The target is a PaaA-like N-terminal domain-containing protein from Rhizobium.

Target sequence: MHYFKPSLKRSHQVFVAGDGSIWIGKDSGKSKKIIQSPPPWVTGLVSKLDGEHTIPRILSELKSERYDLTKCDVQDFVSALAGCGLIEES

Starting nanobody, numbered sequentially along the chain: QVQLQESGGGLVQAGGSLRLSCAASGTLSSNNIMGWYRQAPGKERELVASINTGGRTNYADSVKGRFTISRDNAKNTVYLQMNSLKPEDTAVYYCAVFDVDGDGDIRLVFYWGQGTQVTVSS

Co-folded model of the target and the binder:
């Protein structure tokens, strides 16, 4: 499945905890998801899942932040998040 | 709980080769991504290569054509064959596993090894 402008679900908010973990979920929901111990490029990627960036643009911005990533790295991670129900369906 | 043990690092002359191994203990989901990161002094830990359970690989541009990642799903072991090594490859190499546990109290976890030093002398 290909995403044109991937976005986290609009009902979900993102919080980066002091230990670097990424918490994604509804404010009062019990279905929070946690990305534990992510490398910095993952934190950067999640911040760009706003429905306004194409995959190539996300990659370009991550490369400008000095992450040596490929388009497939970005696509694979977005697909993993989608498999967990965190990505808006297009 | 998954634990990772790297091996195979060392000192090698430029142009040489090394093979890194990383065995994962514990239970992994059927949808995990194994990979290698490296960290040179004063730099952030960067992705070098990754491989999913189906064998799809990704490489950083700086290592493409010189490094090959592979995995043995039966042994939960990931390998990094490093050829044509350059002094710029000198770093601590970390095994990483990204595991997506699926349903329930879902956690998306990066597990990290302790690291193995690779030093490439000119």
């Amino acid at each position: 499945m290909h995403y044109f402008k991937p976005s986290l679900k609009r009902s979900h908010q993102v919080f980066v905890a002091g230990d670097g973990s990424i918490w994604i979920g509804k404010d009062s929901g019990k279905s929070k998801k946690i990305i534990q111990s992510p490398p910095p490029w993952v934190t950067g990627l999640v911040s760009k899942l706003d429905g306004e960036h194409t995959i190539p643009r996300i990659l370009s911005e991550l490369k400008s932040e000095r992450y040596d990533l490929t388009k497939c790295d970005v696509q694979d991670f977005v697909s993993a998040l989608a498999g967990c129900g965190l990505i808006e369906e297009s | 709980q998954v634990q990772l043990q790297e091996s195979g690092g060392g000192l090698v002359q430029a142009g040489g080769s090394l093979r890194l191994s990383c065995a994962a203990s514990g239970t992994l989901s059927s949808n995990n991504i194994m990979g290698w990161y490296r960290q040179a002094p004063g730099k952030e830990r960067e992705l070098v290569a990754s491989i999913n359970t189906g064998g799809r690989t990704n490489y950083a541009d700086s290592v493409k054509g010189r490094f090959t990642i592979s995995r043995d799903n039966a042994k939960n072991t990931v390998y990094l064959q490093m050829n044509s090594l350059k002094p710029e490859d000198t770093a601590v190499y970390y095994c990483a596993v990204f595991d997506v546990d699926g349903d329930g109290d879902i956690r998306l976890v990066f597990y990290w090894g302790q690291g193995t030093q690779v030093t490439v002398s000119s």

All structures here are computer models, and every effect on binding is predicted from them rather than measured.

## F98I

The binder's F98, in CDR3, rests against F77 on a target helix. With F98I, the predicted association with the target seems to deteriorate, so the starting design remains the best so far. Isoleucine only grazes F77. It is still hydrophobic, but it probably lacks the reach and flat face that let one aromatic ring settle against another.

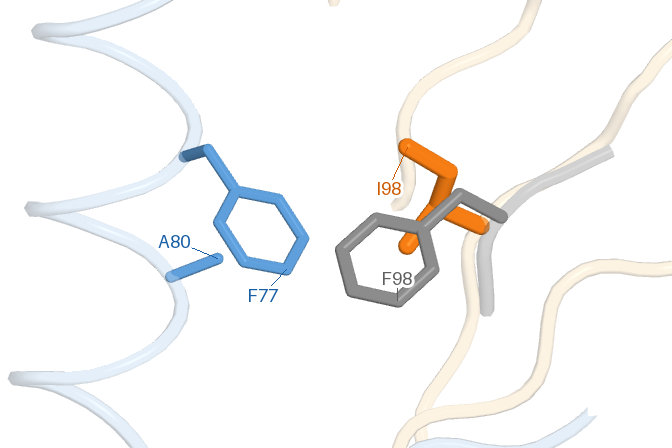
F98I beside target F77 and A80, with the old side chain in gray, the new one in orange and target residues in blue. Dashes in these pictures mark polar contacts in a single prediction; the text follows the consensus of the predictions, so the two can differ.

## V109I

V109I lengthens a CDR3 side chain that lies against Q36, on a target strand. Expected effect on affinity: none, and the edit is not kept. Isoleucine makes the same contact, while elsewhere the binder's E44 meets target P40. The extra carbon apparently finds little to bury beside the polar glutamine.

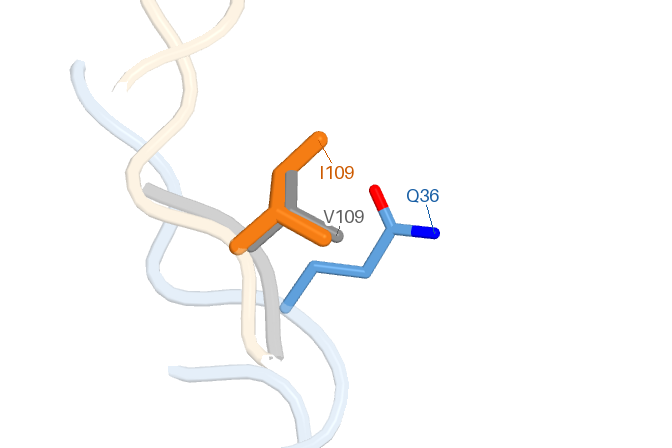
V109I next to target Q36.

## Y59R and I106L

This variant pairs Y59R in CDR2, where tyrosine skims target T70, with I106L in CDR3, where isoleucine leans on target K33. In silico, the pair should not alter affinity, and neither edit is carried forward. R59 is as marginal to T70 as the tyrosine was, and L106 loosens the contact with K33. Neither contact looks decisive, although opposing effects could cancel.

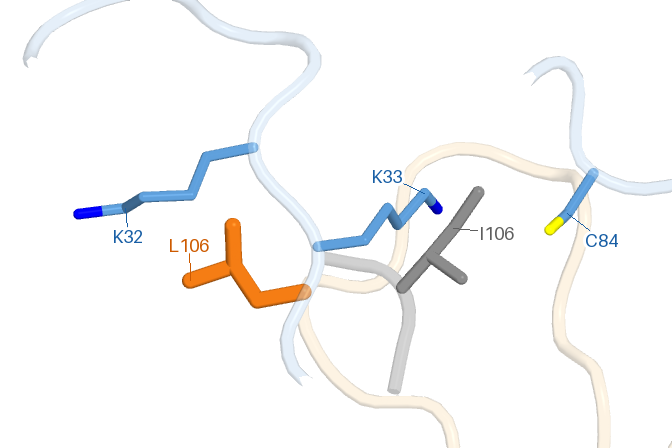
I106L with target K32, K33 and C84.

## Y59W

Y59W puts a larger ring in place of the binder tyrosine that brushes T70, in a target loop. For this variant, predicted binding deteriorates, and Y59 stays. Tryptophan gets no better hold on T70, and the binder's F98 gains a contact with target A80. These contacts do not explain the loss.

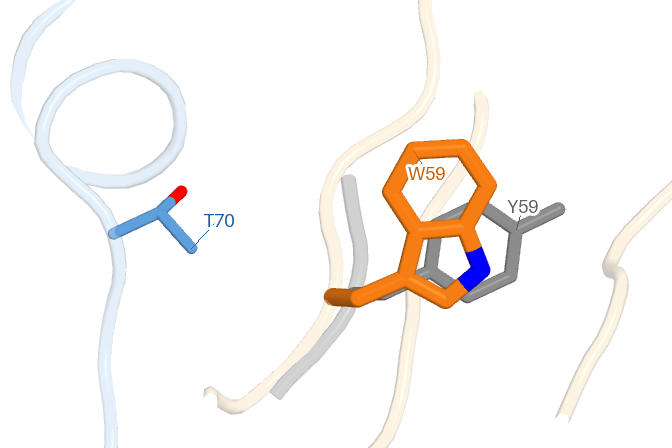
Y59W near target T70.

## F110W

The binder's F110, in CDR3, sits among target I35, S37, P38, P39, V42 and F77, and its backbone hydrogen-bonds to that of Q36. With F110W, the modelled association seems to improve, making this the best design so far. Tryptophan keeps the same partners, and the binder's F98 and L108 now both reach target A80. The larger ring may fill this mostly nonpolar pocket more fully, or help its neighbours settle against the helix.

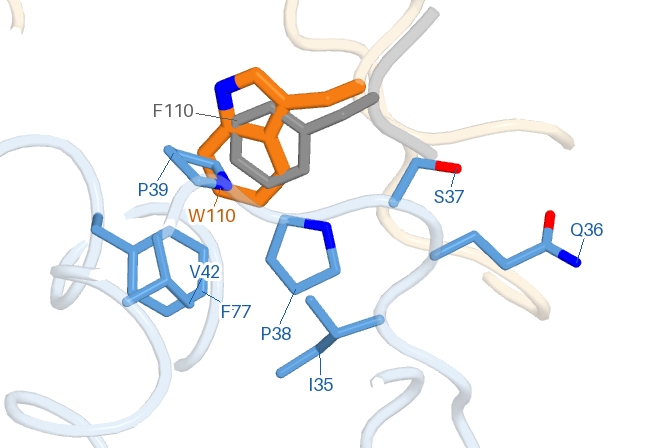
F110W among target I35, Q36, S37, P38, P39, V42 and F77.

## G102R

G102R adds a long, positive side chain at a CDR3 glycine that has no consistent contact with the target. Predicted effect on affinity: beneficial. The edit joins F110W in the best design so far.

Arginine makes only glancing contact with target G83 and C84, while the binder's I106 now rests on C84. Replacing a flexible glycine may steady the loop, and a positive charge could suit the end of the target helix there. Such light contacts establish neither explanation.

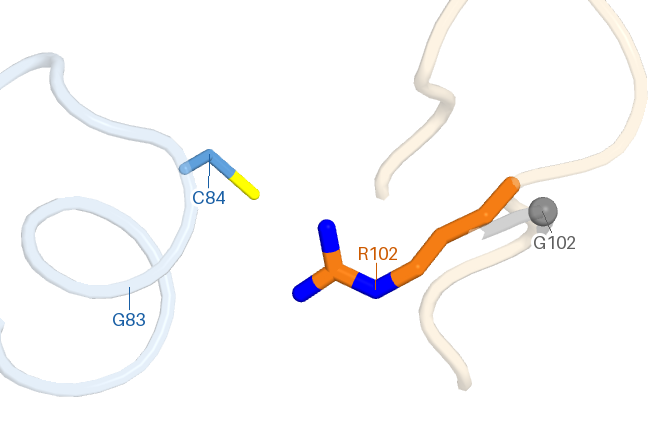
G102R near target G83 and C84.

## V109A

V109A trims the binder valine that lies along target Q36. In silico, this should leave affinity unchanged, and valine is retained. Alanine still touches Q36. Since both a larger and a smaller side chain are tolerated, the size of this residue appears to matter little.

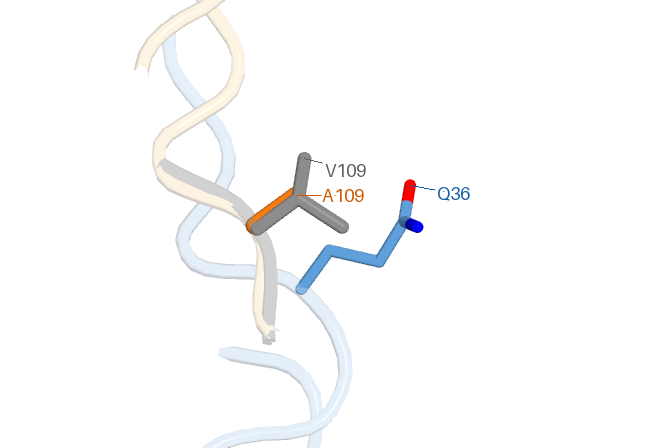
V109A next to target Q36.

## I106E

The binder's I106 contacts target K33 and C84 and shares a backbone hydrogen bond with I34. For the I106E variant, predicted binding probably persists unchanged, so the edit is set aside.

Glutamate forms a salt bridge with K33 but gives up the C84 contact and the bond to I34. Elsewhere, binder N58 bonds to target T70, W110 touches I35, and L108 leaves F77. Gains and losses may balance, and a salt bridge exposed to water often adds little.

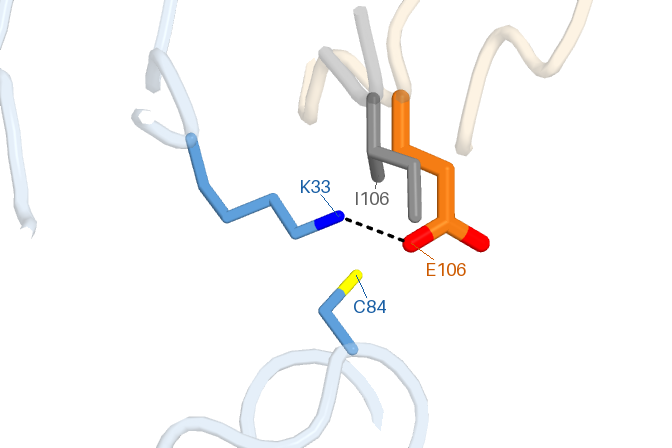
I106E with target K33 and C84.

## D105G and I106V

D105G removes a CDR3 aspartate that just reaches target K32, and I106V shortens its neighbour, which contacts K33, I34 and C84. With both edits, the computed association seems to hold, and neither is adopted. Glycine has no lasting target contact, while valine preserves the isoleucine's interactions, including the backbone bond to I34. The pair seems to remove little that the interface depends on.

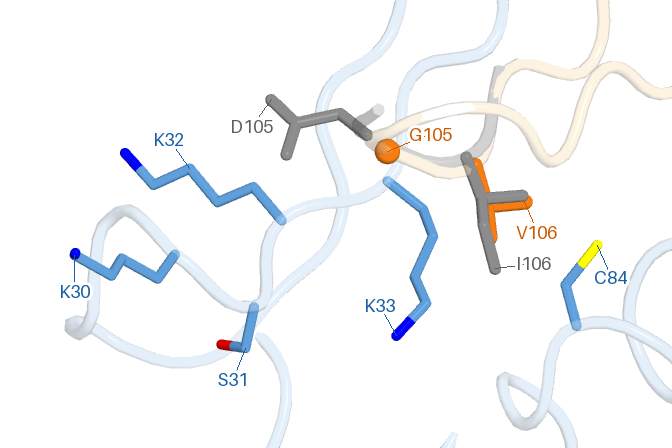
I106V and D105G with target K30, S31, K32, K33 and C84.

## S50Y

S50Y places a large aromatic residue in CDR2, where serine only brushes D73 on the target helix. Expected effect on affinity: detrimental, so serine stays.

Tyrosine lies against D73 and hydrogen-bonds to D73 and D76, and the binder's N58 gains a bond to target T70. The added contacts do not account for a loss. One possibility is that the ring displaces water from the aspartates at a cost its hydroxyl cannot repay.

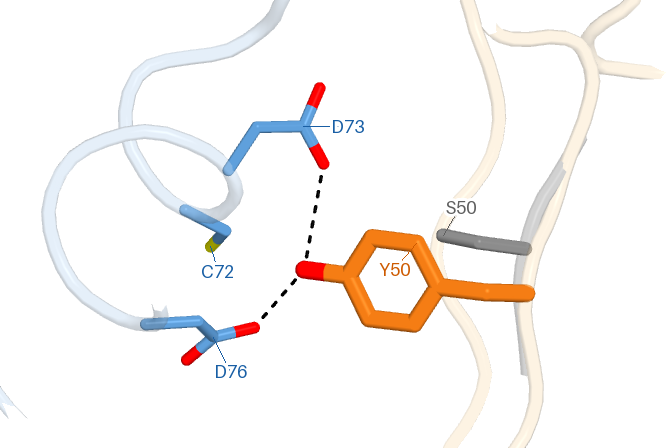
S50Y facing target C72, D73 and D76.

## R107M

The binder's R107, in CDR3, lies against target I34 and hydrogen-bonds to Q36. In silico, R107M should not alter affinity, and arginine is kept. Methionine drops the Q36 bond, touches K33 and C84, and takes over the backbone bond to I34 from binder I106. W110 also meets target I35. This stretch of loop seems able to shift along the target strand and find equivalent contacts.

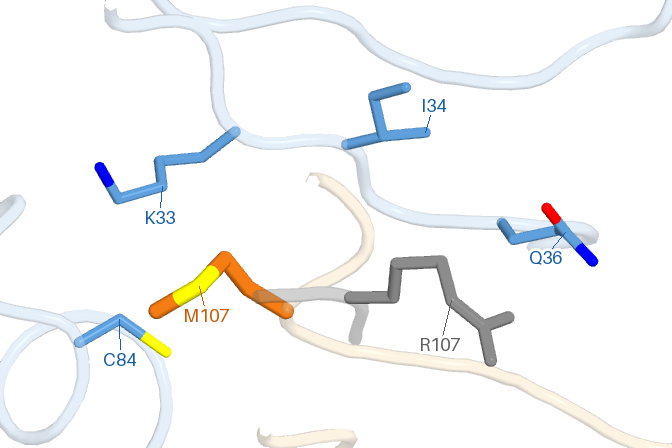
R107M with target K33, I34, Q36 and C84.

## L108T

The binder's L108 pairs through its backbone with target I34 and Q36, while its side chain reaches I35, F77, A80 and C84, between strand and helix. For the L108T variant, predicted binding deteriorates sharply, and the edit is dropped.

The modelling no longer places the binder reliably, so no new contacts can be described. Threonine is shorter and brings a hydroxyl to a hydrophobic groove. It could in principle make the same backbone bonds, which suggests that leucine's side chain is an anchor.

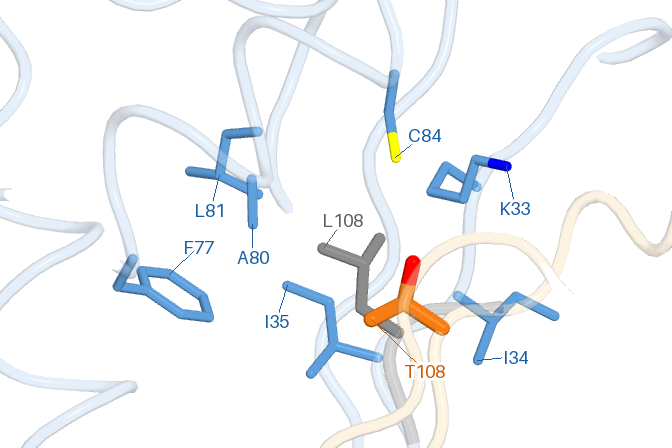
L108T with target K33, I34, I35, F77, A80, L81 and C84.

## N52T and D101R

N52T in CDR2 and D101R in CDR3 change binder residues that have no persistent contact with the target. With the two together, the predicted association seems to improve. Both join F110W and G102R in the best design so far.

Neither new residue makes a lasting contact either, so the interface offers no direct explanation. A change in loop shape could contribute, as could a more positive binder facing target D73 and D76. The credit cannot be assigned to either edit alone.

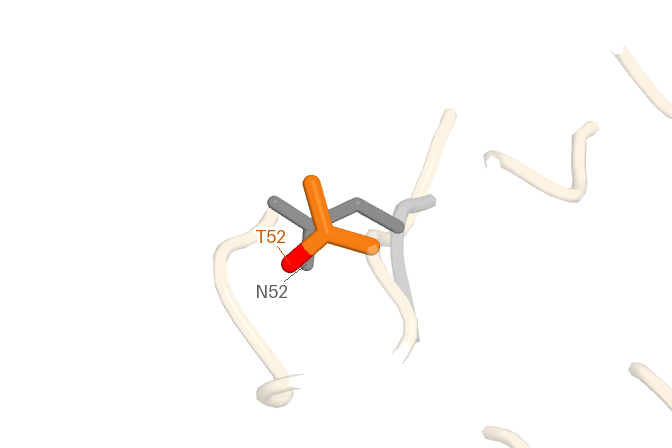
N52T, with no target residue close enough to be drawn.

## W110M

W110M puts a flexible chain in place of the binder ring that sits among target S37, P38, P39, V42 and F77, where the backbone also bonds to Q36. Predicted effect on affinity: strongly detrimental, and W110 stays. The models give no dependable arrangement for the complex. Hydrophobicity alone seems insufficient here, probably because the prolines and F77 are best matched by a broad, rigid aromatic face.

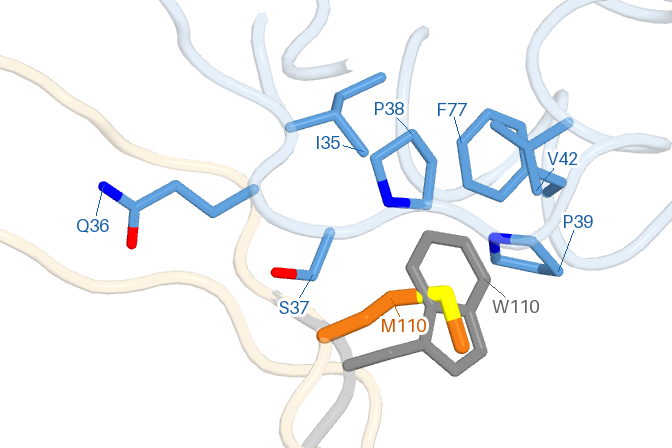
W110M with target I35, Q36, S37, P38, P39, V42 and F77.

## F98V

The binder's F98 now contacts both F77 and A80 on the target helix. In silico, F98V should lower affinity substantially, and it is not kept. Valine holds neither contact, and binder L108 also loses target I35 and C84. New contacts from N58 to target D76 and from W110 to I35 do not compensate. The phenyl ring may both cover the helix and support L108 in its groove.

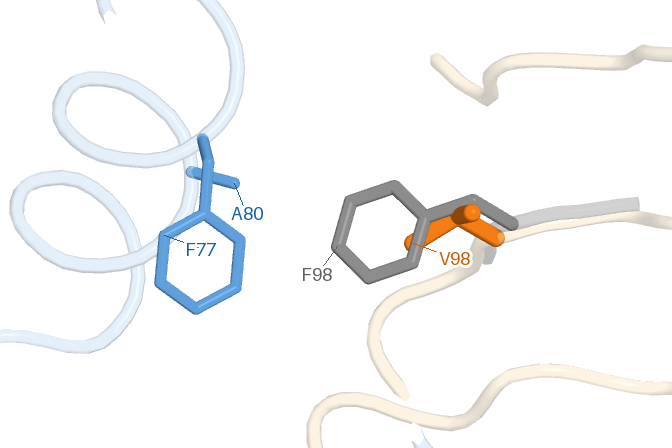
F98V opposite target F77 and A80.

## F98L

F98L replaces the same binder ring, against target F77 and A80, with a longer aliphatic side chain than valine. For this variant, predicted binding deteriorates markedly, so F98 remains.

Leucine reaches F77 but not A80. Binder I106 loses target K33 and its backbone bond to I34, and E44 leaves P40, although N58 gains D73 and D76 and L108 gains L81. Isoleucine, valine and leucine all fall short, which points to a need for the ring's size and flat shape.

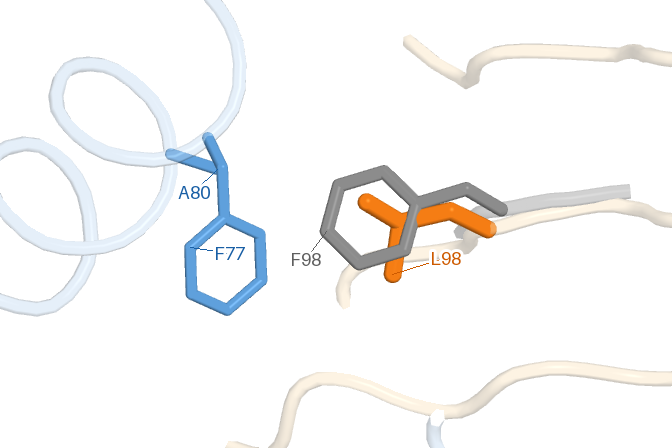
F98L opposite target F77 and A80.

## R56Y

The binder's R56, in CDR2, forms a salt bridge with D76 on the target helix. With R56Y, the modelled association seems to deteriorate greatly, and arginine is retained. Tyrosine lies against target C72 instead, and binder N58 comes against D73. A neutral ring cannot replace the charge pairing, which is the likely cause of the loss on this acidic patch.

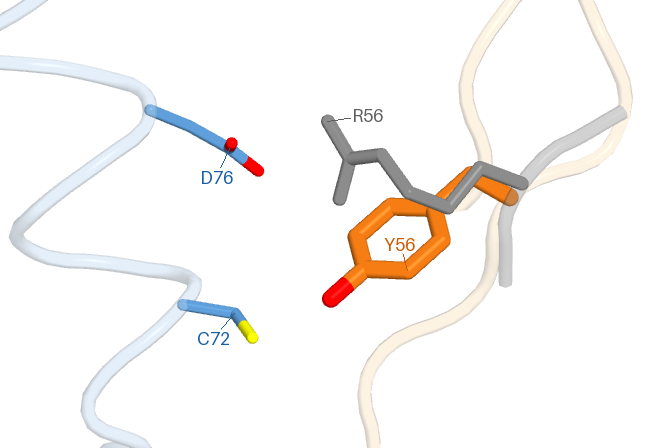
R56Y with target C72 and D76.

## W110F

W110F restores the original phenylalanine where the binder's tryptophan contacts target S37, P38, P39, V42 and F77 and pairs with the Q36 backbone. Expected effect on affinity: none, so W110 is carried on. Phenylalanine keeps those interactions and adds I35, while binder D105 loses its contact and salt bridge with target K32.

Tryptophan's earlier predicted advantage does not reappear alongside G102R, N52T and D101R. It may depend on the rest of the sequence, and the safer inference is that either ring suits this pocket.

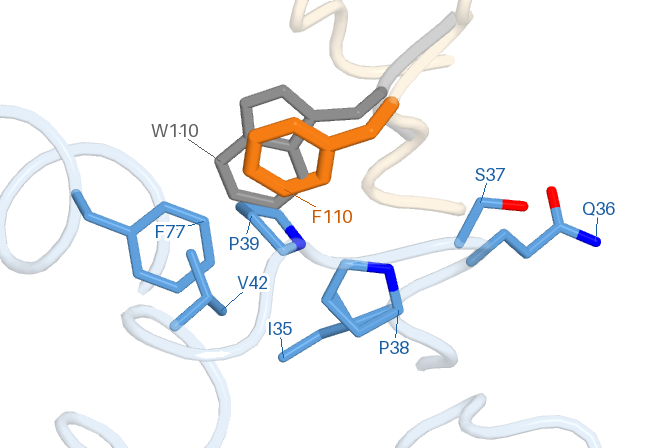
W110F among target I35, Q36, S37, P38, P39, V42 and F77.

## I106P

I106P constrains the CDR3 backbone where isoleucine touches target K33 and C84 and hydrogen-bonds to I34. In silico, it should not alter affinity, and I106 stays.

Proline keeps the K33 contact and the I34 bond, presumably through its carbonyl since it has no amide hydrogen, but loses C84. Binder D105 leaves target K32, L108 trades A80 for K33, and W110 gains I35. As with the other replacements here, the side chain's identity seems to count for little.

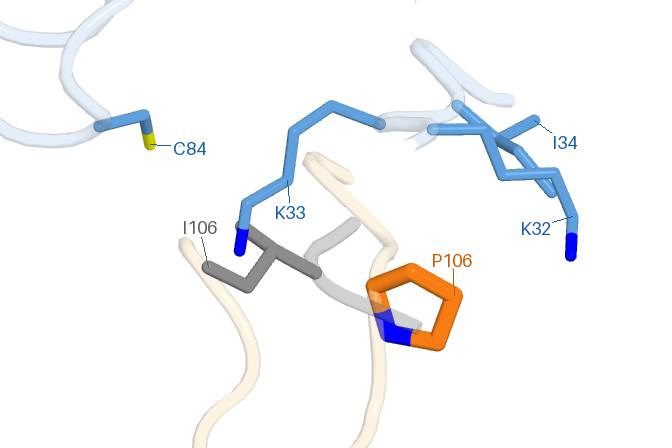
I106P with target K32, K33, I34 and C84.

## The best design and what the target favors

The best design overall carries N52T, D101R, G102R and F110W. It is predicted to bind far better than the starting design, and its interface is modelled with confidence.

Final sequence: QVQLQESGGGLVQAGGSLRLSCAASGTLSSNNIMGWYRQAPGKERELVASITTGGRTNYADSVKGRFTISRDNAKNTVYLQMNSLKPEDTAVYYCAVFDVRRDGDIRLVWYWGQGTQVTVSS

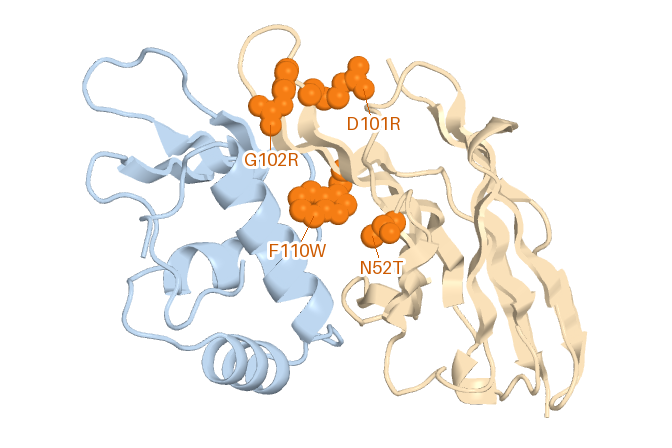
The whole final complex, with the target in pale blue, the binder in pale orange and the side chains that differ from the start as orange spheres.

The predictions favor a CDR3 that pairs its backbone with the target strand at I34 and Q36 and anchors itself with nonpolar side chains. Binder position 108 suits leucine, filling the groove of target I35, F77, A80 and C84. Position 110 calls for an aromatic ring, tryptophan or phenylalanine, against P38, P39, V42 and F77. Position 98 suits phenylalanine over F77 and A80. Beside this core, they favor arginine at binder position 56, paired with target D76. Binder N58 near target D73, and framework Y37 and W112 on target P39, also contribute contacts but are untested.

Binder positions 106, 107 and 109 tolerate the replacements tried, with no predicted gain, and the salt bridge from D105 to target K32 appears dispensable. Arginine at 102 is favored, as is T52 together with R101, though direct contacts explain little of either gain.

The changes to avoid, on these predictions, are aliphatic residues at 98 or 110, a small polar residue at 108, loss of the positive charge at 56, tyrosine at 50 and tryptophan at 59. Extra hydrogen bonds or salt bridges do not by themselves raise predicted affinity, so the aromatic rings, the leucine and the R56 charge pair come first.